Student: The target is a bacterial Rieske 2Fe-2S domain-containing protein.

Target sequence: MAEHVVARAAELPPGARRVVRVGRLEIGVFNVGGTLHALPNICTHQFGPLCLGHVGGTVLARAETGYRFEWGLDGQIISCPWHGLEFDLTTGRCLAYPRVRLRTYPVRVEGEEIILTA

Starting binder sequence: GFKTVEISDEKYKELLKNPESDRAKQFYVDLARDAKEALTDEGITVKVVSANYDPERKKAKLVIKVSEDADLDEVAEVLKEKLPGNVYVFIYSQ

A model of the two together, with the target as the first chain:
Amino acid sequence: MAEHVVARAAELPPGARRVVRVGRLEIGVFNVGGTLHALPNICTHQFGPLCLGHVGGTVLARAETGYRFEWGLDGQIISCPWHGLEFDLTTGRCLAYPRVRLRTYPVRVEGEEIILTA
Amino acid sequence: GFKTVEISDEKYKELLKNPESDRAKQFYVDLARDAKEALTDEGITVKVVSANYDPERKKAKLVIKVSEDADLDEVAEVLKEKLPGNVYVFIYSQ
Repeated sequence: MAEHVVARAAELPPGARRVVRVGRLEIGVFNVGGTLHALPNICTHQFGPLCLGHVGGTVLARAETGYRFEWGLDGQIISCPWHGLEFDLTTGRCLAYPRVRLRTYPVRVEGEEIILTA
Repeated sequence: GFKTVEISDEKYKELLKNPESDRAKQFYVDLARDAKEALTDEGITVKVVSANYDPERKKAKLVIKVSEDADLDEVAEVLKEKLPGNVYVFIYSQ
């Protein structure tokens, strides 16, 4: 694995993304509420281009709310454009199939640069 | 299994012109609740995975999971009968 400069940190404000090519793999780097996360541009269902998908929130039902449906997770959920599967950008976890998790890649800010290890 | 259902209704297009509004978010919440109730009332075990907006299709988006033995055509027909329009539904089996 090697280090790659993705962008200057100022170029990737919260809510922004950058898709980069590393060999044969495309990796999306996302700024989720001020923290950087990197996922492969491959949906698990049929290898759709996940990182081109819409990022937003969703309706959730959790034990903490008595399983009432409530809106949440703005800026954290990416939807694959082909089949609608959704992934949590911060963990790589598939919402529909929680045992499925995409590989994530280390990403950090060093000086003014965003550094991806892939 | 996998199946999609598209429900179109001009009436709800105006609401979703502002898909990030509180009213739209409440619509997604109501959509999730209505889908859960409709399928449960038919004896179909269902989990609502998500409800939100699909900007490419300009529709609300609903993702559900049903039991492996569920009849996906029946699930689709129940949703077409019970849900409000302007929704694109993704149905996965467990």

Tutor: All structures and binding outcomes here are computed predictions, not measurements.

Student: The first trial is D41A, in the binder's second helix, where Asp41 has no steady target contact. How should it rank against the starting baseline?

Tutor: Level with it in predicted binding. Ala41 makes no steady contact either, so the charge probably matters little to the target. The baseline stays.

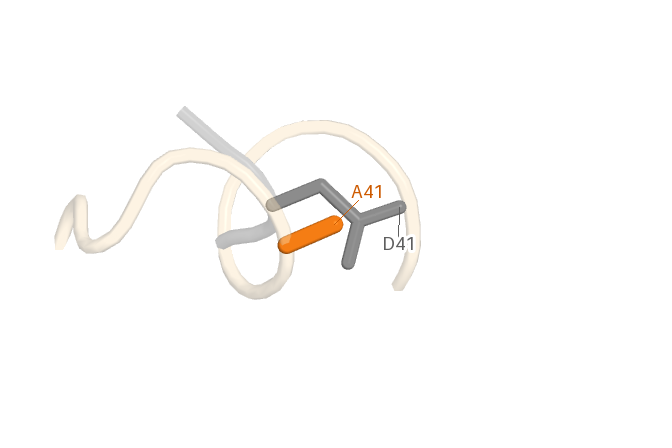
D41A has no target residue near enough to draw; close-ups show old side chains in gray, new ones in orange and target residues in blue. Each close-up shows one of several predicted models, with close polar atoms joined by dashes; only those that persist from model to model count as bonds in the text.

Student: Binder Asn52, on strand 2, hydrogen-bonds to the target's Glu86 and Gly57 backbone and rests against its Trp71. Binder Pro55, in a loop, touches target His54. How does N52H with P55R look for binding?

Tutor: Very poor; predicted binding deteriorates sharply. His52 bonds to target Glu86 and Arg55 to target His54, but binder Ala51 loses its backbone bonds to target Thr58 and Val59. The pair may push strand 2 out of place.

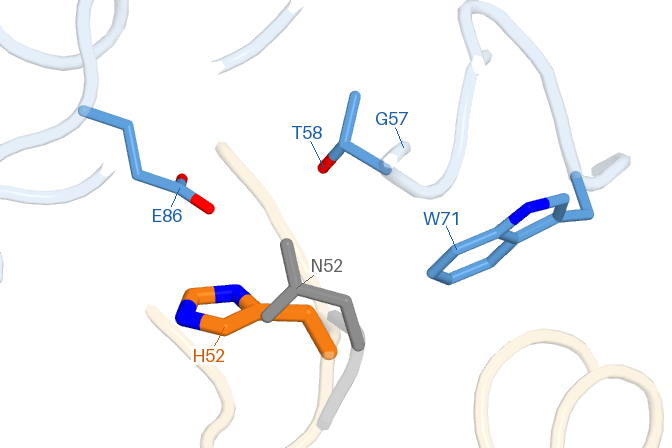
N52H is shown with target Gly57, Thr58, Trp71 and Glu86.

Student: Binder Val63, on strand 3, only grazes target Gly84 and Glu86. Tell me what V63L does to affinity.

Tutor: It raises predicted affinity. Leu63 reaches target Leu85, and a side chain longer than valine may fill this space better. V63L joins the baseline.

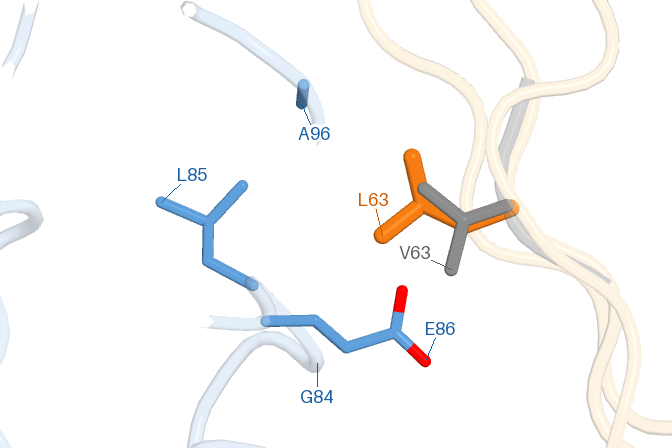
V63L is shown with target Gly84, Leu85, Glu86 and Ala96.

Student: Binder Ala32, in helix 2, touches target Phe69. Binder Tyr92, on strand 4, lies against target Leu85 and Tyr97 and bonds to the target's His83 backbone. How does A32M with Y92M change affinity?

Tutor: It probably lowers it, by the prediction. Met32 adds contact with target Val59, while Met92 keeps the packing but loses the hydrogen bond. The missing hydroxyl or the bulk at 32 could be responsible. Neither substitution is kept.

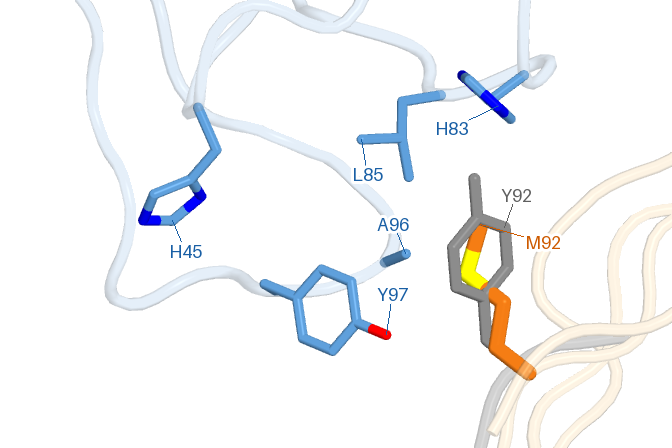
Y92M is shown with target His83, Leu85, Ala96 and Tyr97.

Student: Binder Lys25, in helix 2, leans on target Trp71 and forms a salt bridge with target Asp74. Where should K25R rank?

Tutor: Level with the baseline in predicted binding. Arginine preserves both interactions, as suits another long, positive side chain. Lysine stays.

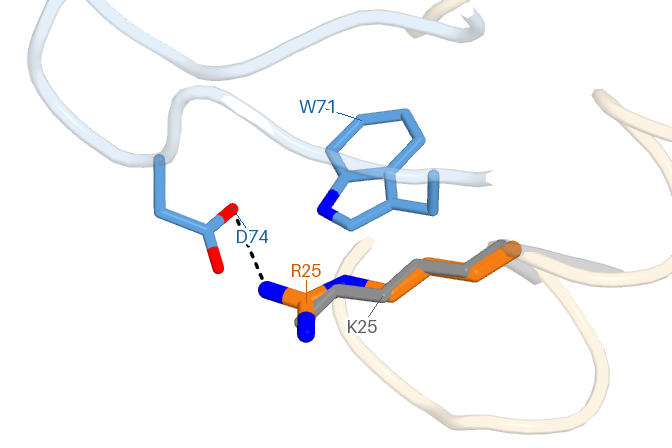
K25R is shown with target Trp71 and Asp74.

Student: Binder Lys36, in helix 2, touches target Phe69, and binder Phe90, on strand 4, meets target His83 and Gly84. How does K36R with F90L look?

Tutor: Unremarkable, with predicted binding unchanged. Arg36 adds a bond to the target's Tyr67 backbone, but Leu90 loses target His83, and binder Ala51 loses its backbone pairing with target Val59. Gains and losses may cancel, and the baseline holds.

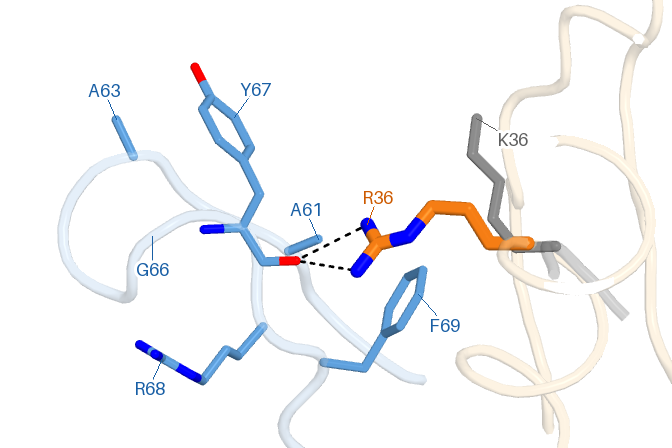
K36R is shown with target Ala63, Tyr67 and Phe69 among its neighbours.

Student: Binder Arg33, in helix 2, contacts target Phe69, while binder Ser50, on strand 2, bonds to target Glu86. Tell me what R33A with S50V does to affinity.

Tutor: It leaves predicted affinity about the same. Ala33 hardly reaches Phe69, and Val50 trades the hydrogen bond for packing against target Glu86 and Leu95, perhaps an even exchange. Neither carries forward.

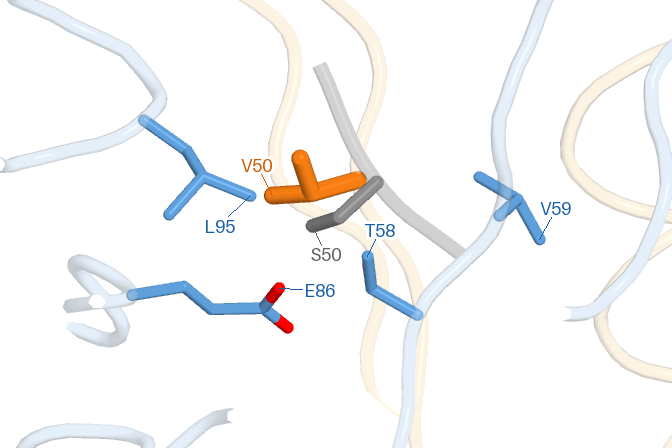
S50V is shown with target Thr58, Val59, Glu86 and Leu95.

Student: Binder Val89, on strand 4, has no lasting contact with the target. How does V89I change affinity?

Tutor: The prediction is that it probably doesn't. Isoleucine's extra carbon finds no steady partner on the target either, and valine stays.

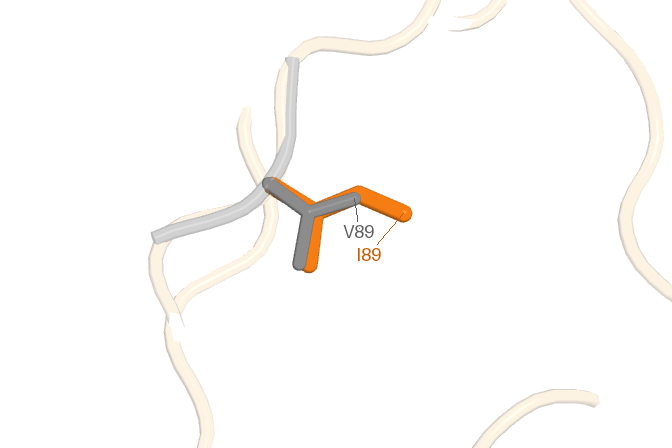
V89I is shown with no target residue close enough to draw.

Student: In this baseline, binder Asn52 bonds to target Gly57, Thr58 and Glu86 and touches target Trp71. Its neighbour Tyr53 just brushes target His54. How should N52F with Y53H rank?

Tutor: Far below the baseline in predicted binding. Phe52 packs against target Trp71, Ser79, Gly84 and Glu86 but makes none of the hydrogen bonds, while His53 remains peripheral. I suspect the bulky ring among polar groups, though this trial doesn't isolate it.

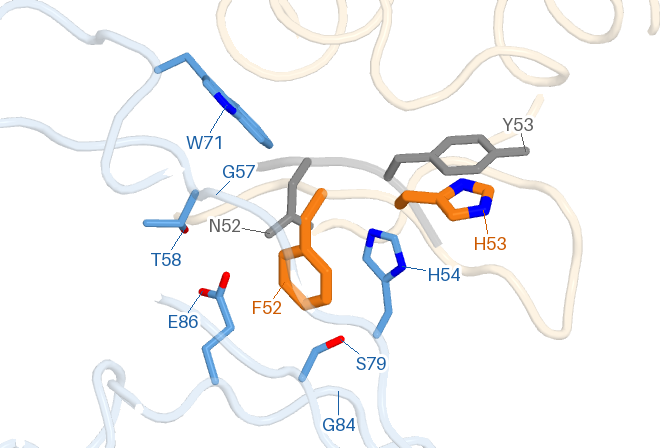
N52F and Y53H are shown with target His54, Gly57, Thr58, Trp71 and Glu86.

Student: Binder Leu63 sits against target Leu85. How does L63H look for binding?

Tutor: Modelled binding is essentially unchanged. His63 only skims target Gly84 and Glu86, and binder Lys61 loses its hold on Gly84. The contacts don't explain this tolerance, but it suggests that touching Leu85 is not essential here. Leucine stays.

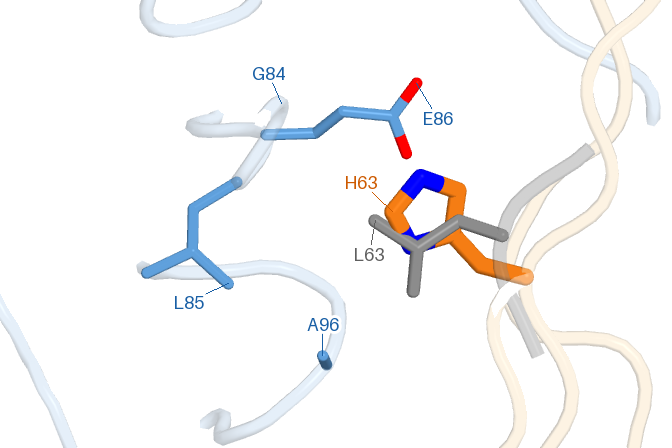
L63H is shown with target Gly84, Leu85, Glu86 and Ala96.

Student: Binder Phe2, on strand 1, touches target His83. Tell me what F2R does to affinity when L63F also replaces the leucine beside target Leu85.

Tutor: The pair leaves predicted affinity unchanged. Arg2 hydrogen-bonds to His83, and Phe63 spreads over target Gly84, Leu85 and Ala96. Position 63 seems to accept several side chains larger than valine. The baseline stands.

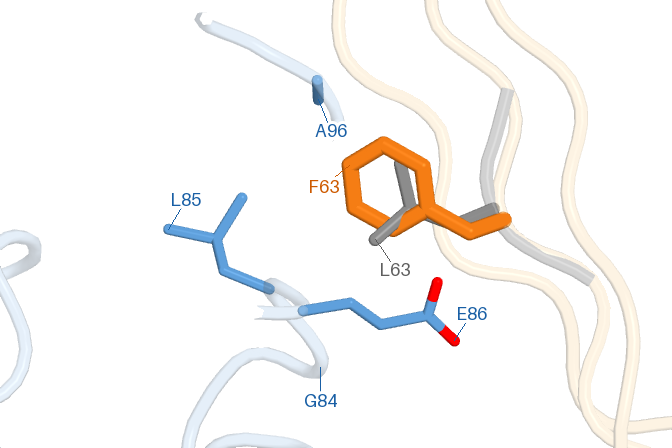
L63F is shown with target Gly84, Leu85, Glu86 and Ala96.

Student: Binder Lys36 rests on target Phe69, while binder Thr45, in a loop, has no steady contact. How does K36Q with T45E change affinity?

Tutor: It is expected to stay about the same. Gln36 still meets Phe69 and Glu45 finds no partner, so the contact at 36 probably needs no positive charge. Neither is adopted.

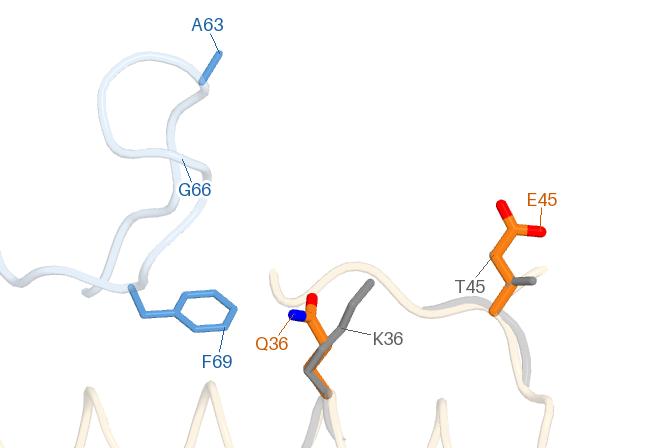
K36Q and T45E are shown with target Ala63, Gly66 and Phe69.

Student: K36L with N52D replaces that same lysine and the binder asparagine bonded to target Gly57, Thr58 and Glu86. Where should it rank?

Tutor: Level with the baseline, as predicted, so it isn't kept. Leu36 contacts target Tyr67 and Phe69. Asp52 gives up the old bonds for one to target His54 and stays against target Trp71, while new backbone bonds form to target Ala61, Ala63 and Tyr67. Aspartate may fit because it matches asparagine's size, or those gains may hide a cost.

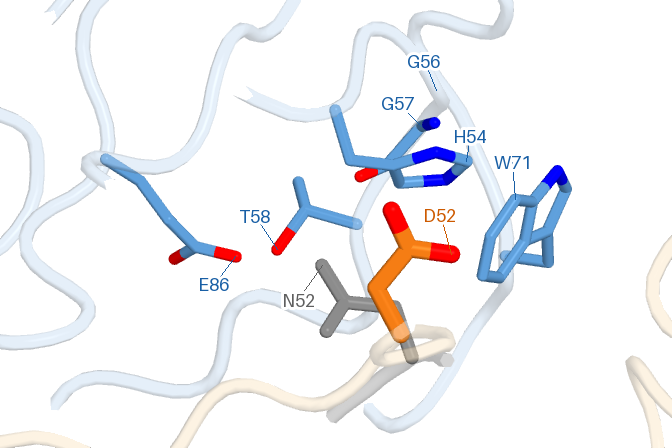
N52D is shown with target His54, Gly57, Thr58, Trp71 and Glu86.

Student: Binder Lys65, on strand 3, lies along target Ala96 and Tyr97 and bonds to the Ala96 backbone. How does K65M look?

Tutor: Neutral for predicted binding. Methionine keeps the packing without the hydrogen bond, suggesting that this bond adds little. Lysine remains.

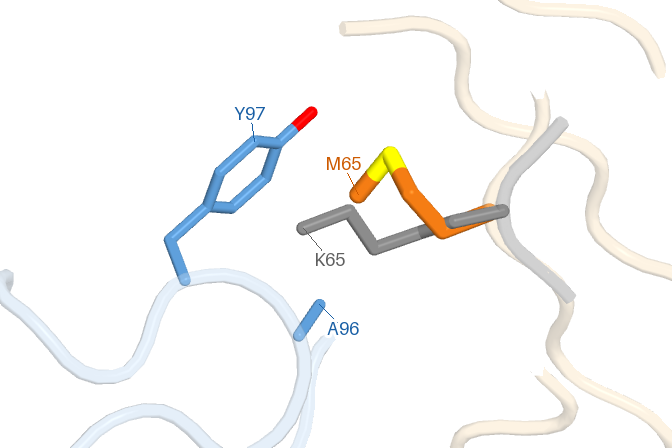
K65M is shown with target Ala96 and Tyr97.

Student: Binder Ala51, on strand 2, bonds through its backbone to target Thr58 and Val59 and nestles against that valine. Tell me what A51Y does to affinity.

Tutor: It lowers predicted affinity greatly. Tyr51 gains contact with target Trp71, but the backbone pairing with Val59 disappears. The large ring probably pries the two strands apart.

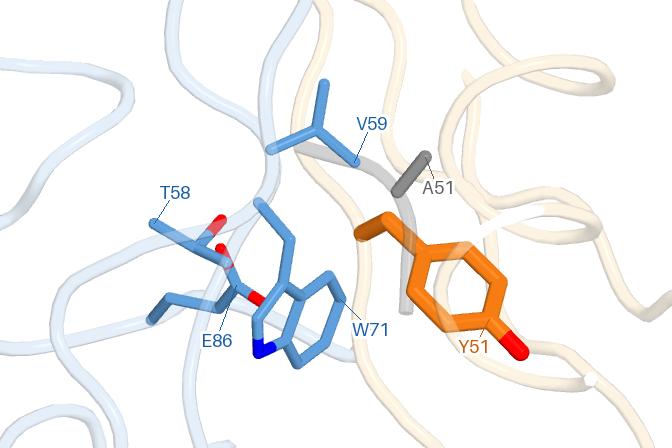
A51Y is shown with target Thr58, Val59, Trp71 and Glu86.

Student: Binder Tyr28, in helix 2, touches target Trp71. How does affinity change with Y28L plus A51Q, at the alanine paired with target Val59?

Tutor: It is predicted to fall steeply. Leu28 still meets Trp71 and Gln51 still meets Val59, but both backbone bonds at 51 vanish. Disturbed strand pairing is a plausible cause, although Y28L may contribute.

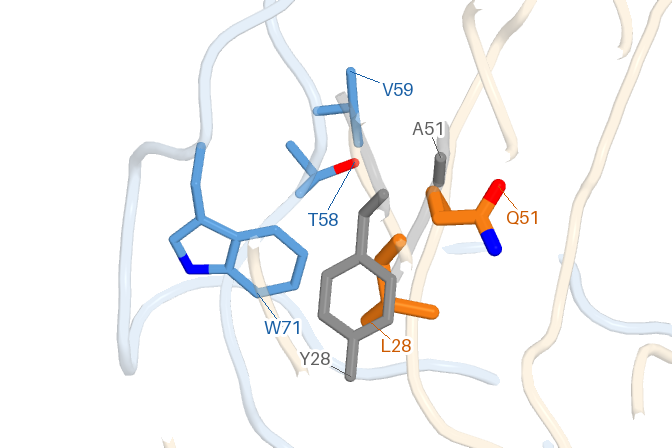
A51Q and Y28L are shown with target Thr58, Val59 and Trp71.

Student: How should A51L alone rank, replacing the same alanine bonded to target Thr58 and Val59?

Tutor: Level with the baseline in computed binding. Leu51 keeps both backbone bonds and the Val59 contact. Preserving the pairing thus seems to matter more than being small. Alanine stays.

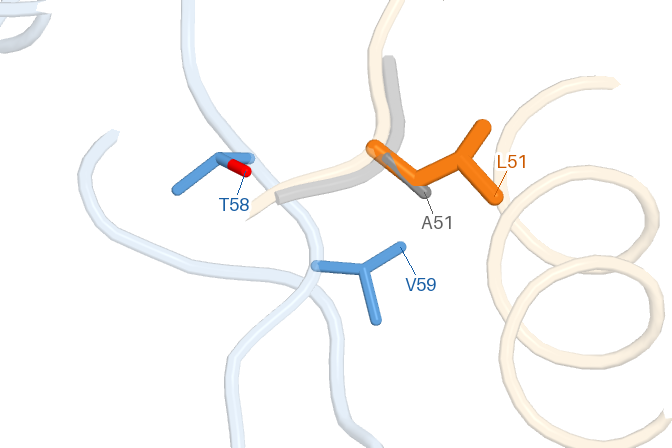
A51L is shown with target Thr58 and Val59.

Student: Binder Ala32 touches target Phe69, and binder Ser50 bonds to target Glu86. How does A32G with S50T look?

Tutor: Promising: predicted binding improves, and both enter the baseline. Thr50 keeps the Glu86 bond and packs against target Leu60, Glu86 and Leu95, while Gly32 scarcely reaches Phe69. Binder Val46 and Lys47 gain backbone bonds to target Tyr67 and Ala63, though binder Lys25 loses its salt bridge. Threonine offers both serine's hydroxyl and valine's branching, and glycine may let the helix settle differently, but neither can be credited alone.

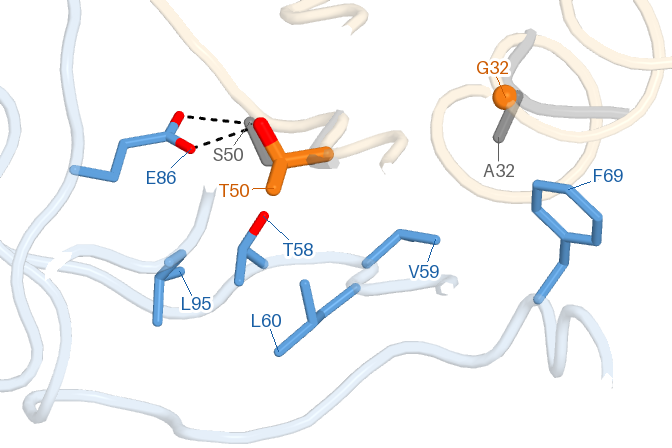
S50T and A32G are shown with target Leu60, Phe69, Glu86 and Leu95.

Student: Binder Val46, in a loop, now bonds through its backbone to target Tyr67. Binder Lys65 bonds to target Ala96 and touches target Tyr97. Tell me what V46I with K65R does to affinity.

Tutor: It leaves predicted affinity unchanged. Both conservative substitutions reproduce the old contacts, which likely explains the tie. Neither is kept.

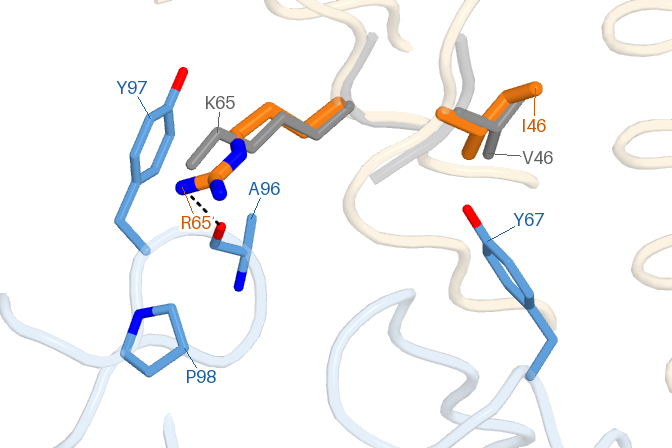
K65R and V46I are shown with target Tyr67, Ala96, Tyr97 and Pro98.

Student: Which design is best overall?

Tutor: The one carrying A32G, S50T and V63L, predicted to bind far better than the start, with a confidently modelled interface.

Final sequence: GFKTVEISDEKYKELLKNPESDRAKQFYVDLGRDAKEALTDEGITVKVVTANYDPERKKAKLLIKVSEDADLDEVAEVLKEKLPGNVYVFIYSQ

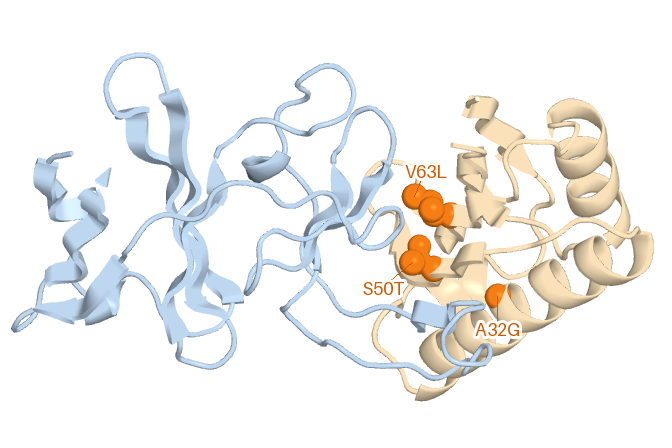
The final complex shows the target in pale blue, the binder in pale orange and side chains that differ from the start as orange spheres.

Student: What does this target want from a binder?

Tutor: The predictions favor a binder strand paired with the target's backbone, joining binder Lys47, Val49 and Ala51 to target Ala63, Ala61 and Val59. Along it, they favor alanine or leucine at 51 and a compact polar residue such as asparagine at 52. Threonine at 50, which both bonds and packs, is favored together with glycine at 32.

Around that strand, helix 2 covers target Phe69 and Trp71, binder Lys61 forms a salt bridge with target Glu86, and binder Phe90 and Tyr92 lie over the target's His83 to Leu85 stretch. Binder position 63 does better with leucine than valine and tolerates histidine or phenylalanine, while 36 and 65 appear not to need their charge.

The predictions argue against tyrosine at 51. From paired substitutions only, they also caution against glutamine there, rings at 52, and methionines at 32 and 92. Extra side-chain contact seems a poor trade when it disturbs the strand's hydrogen bonds.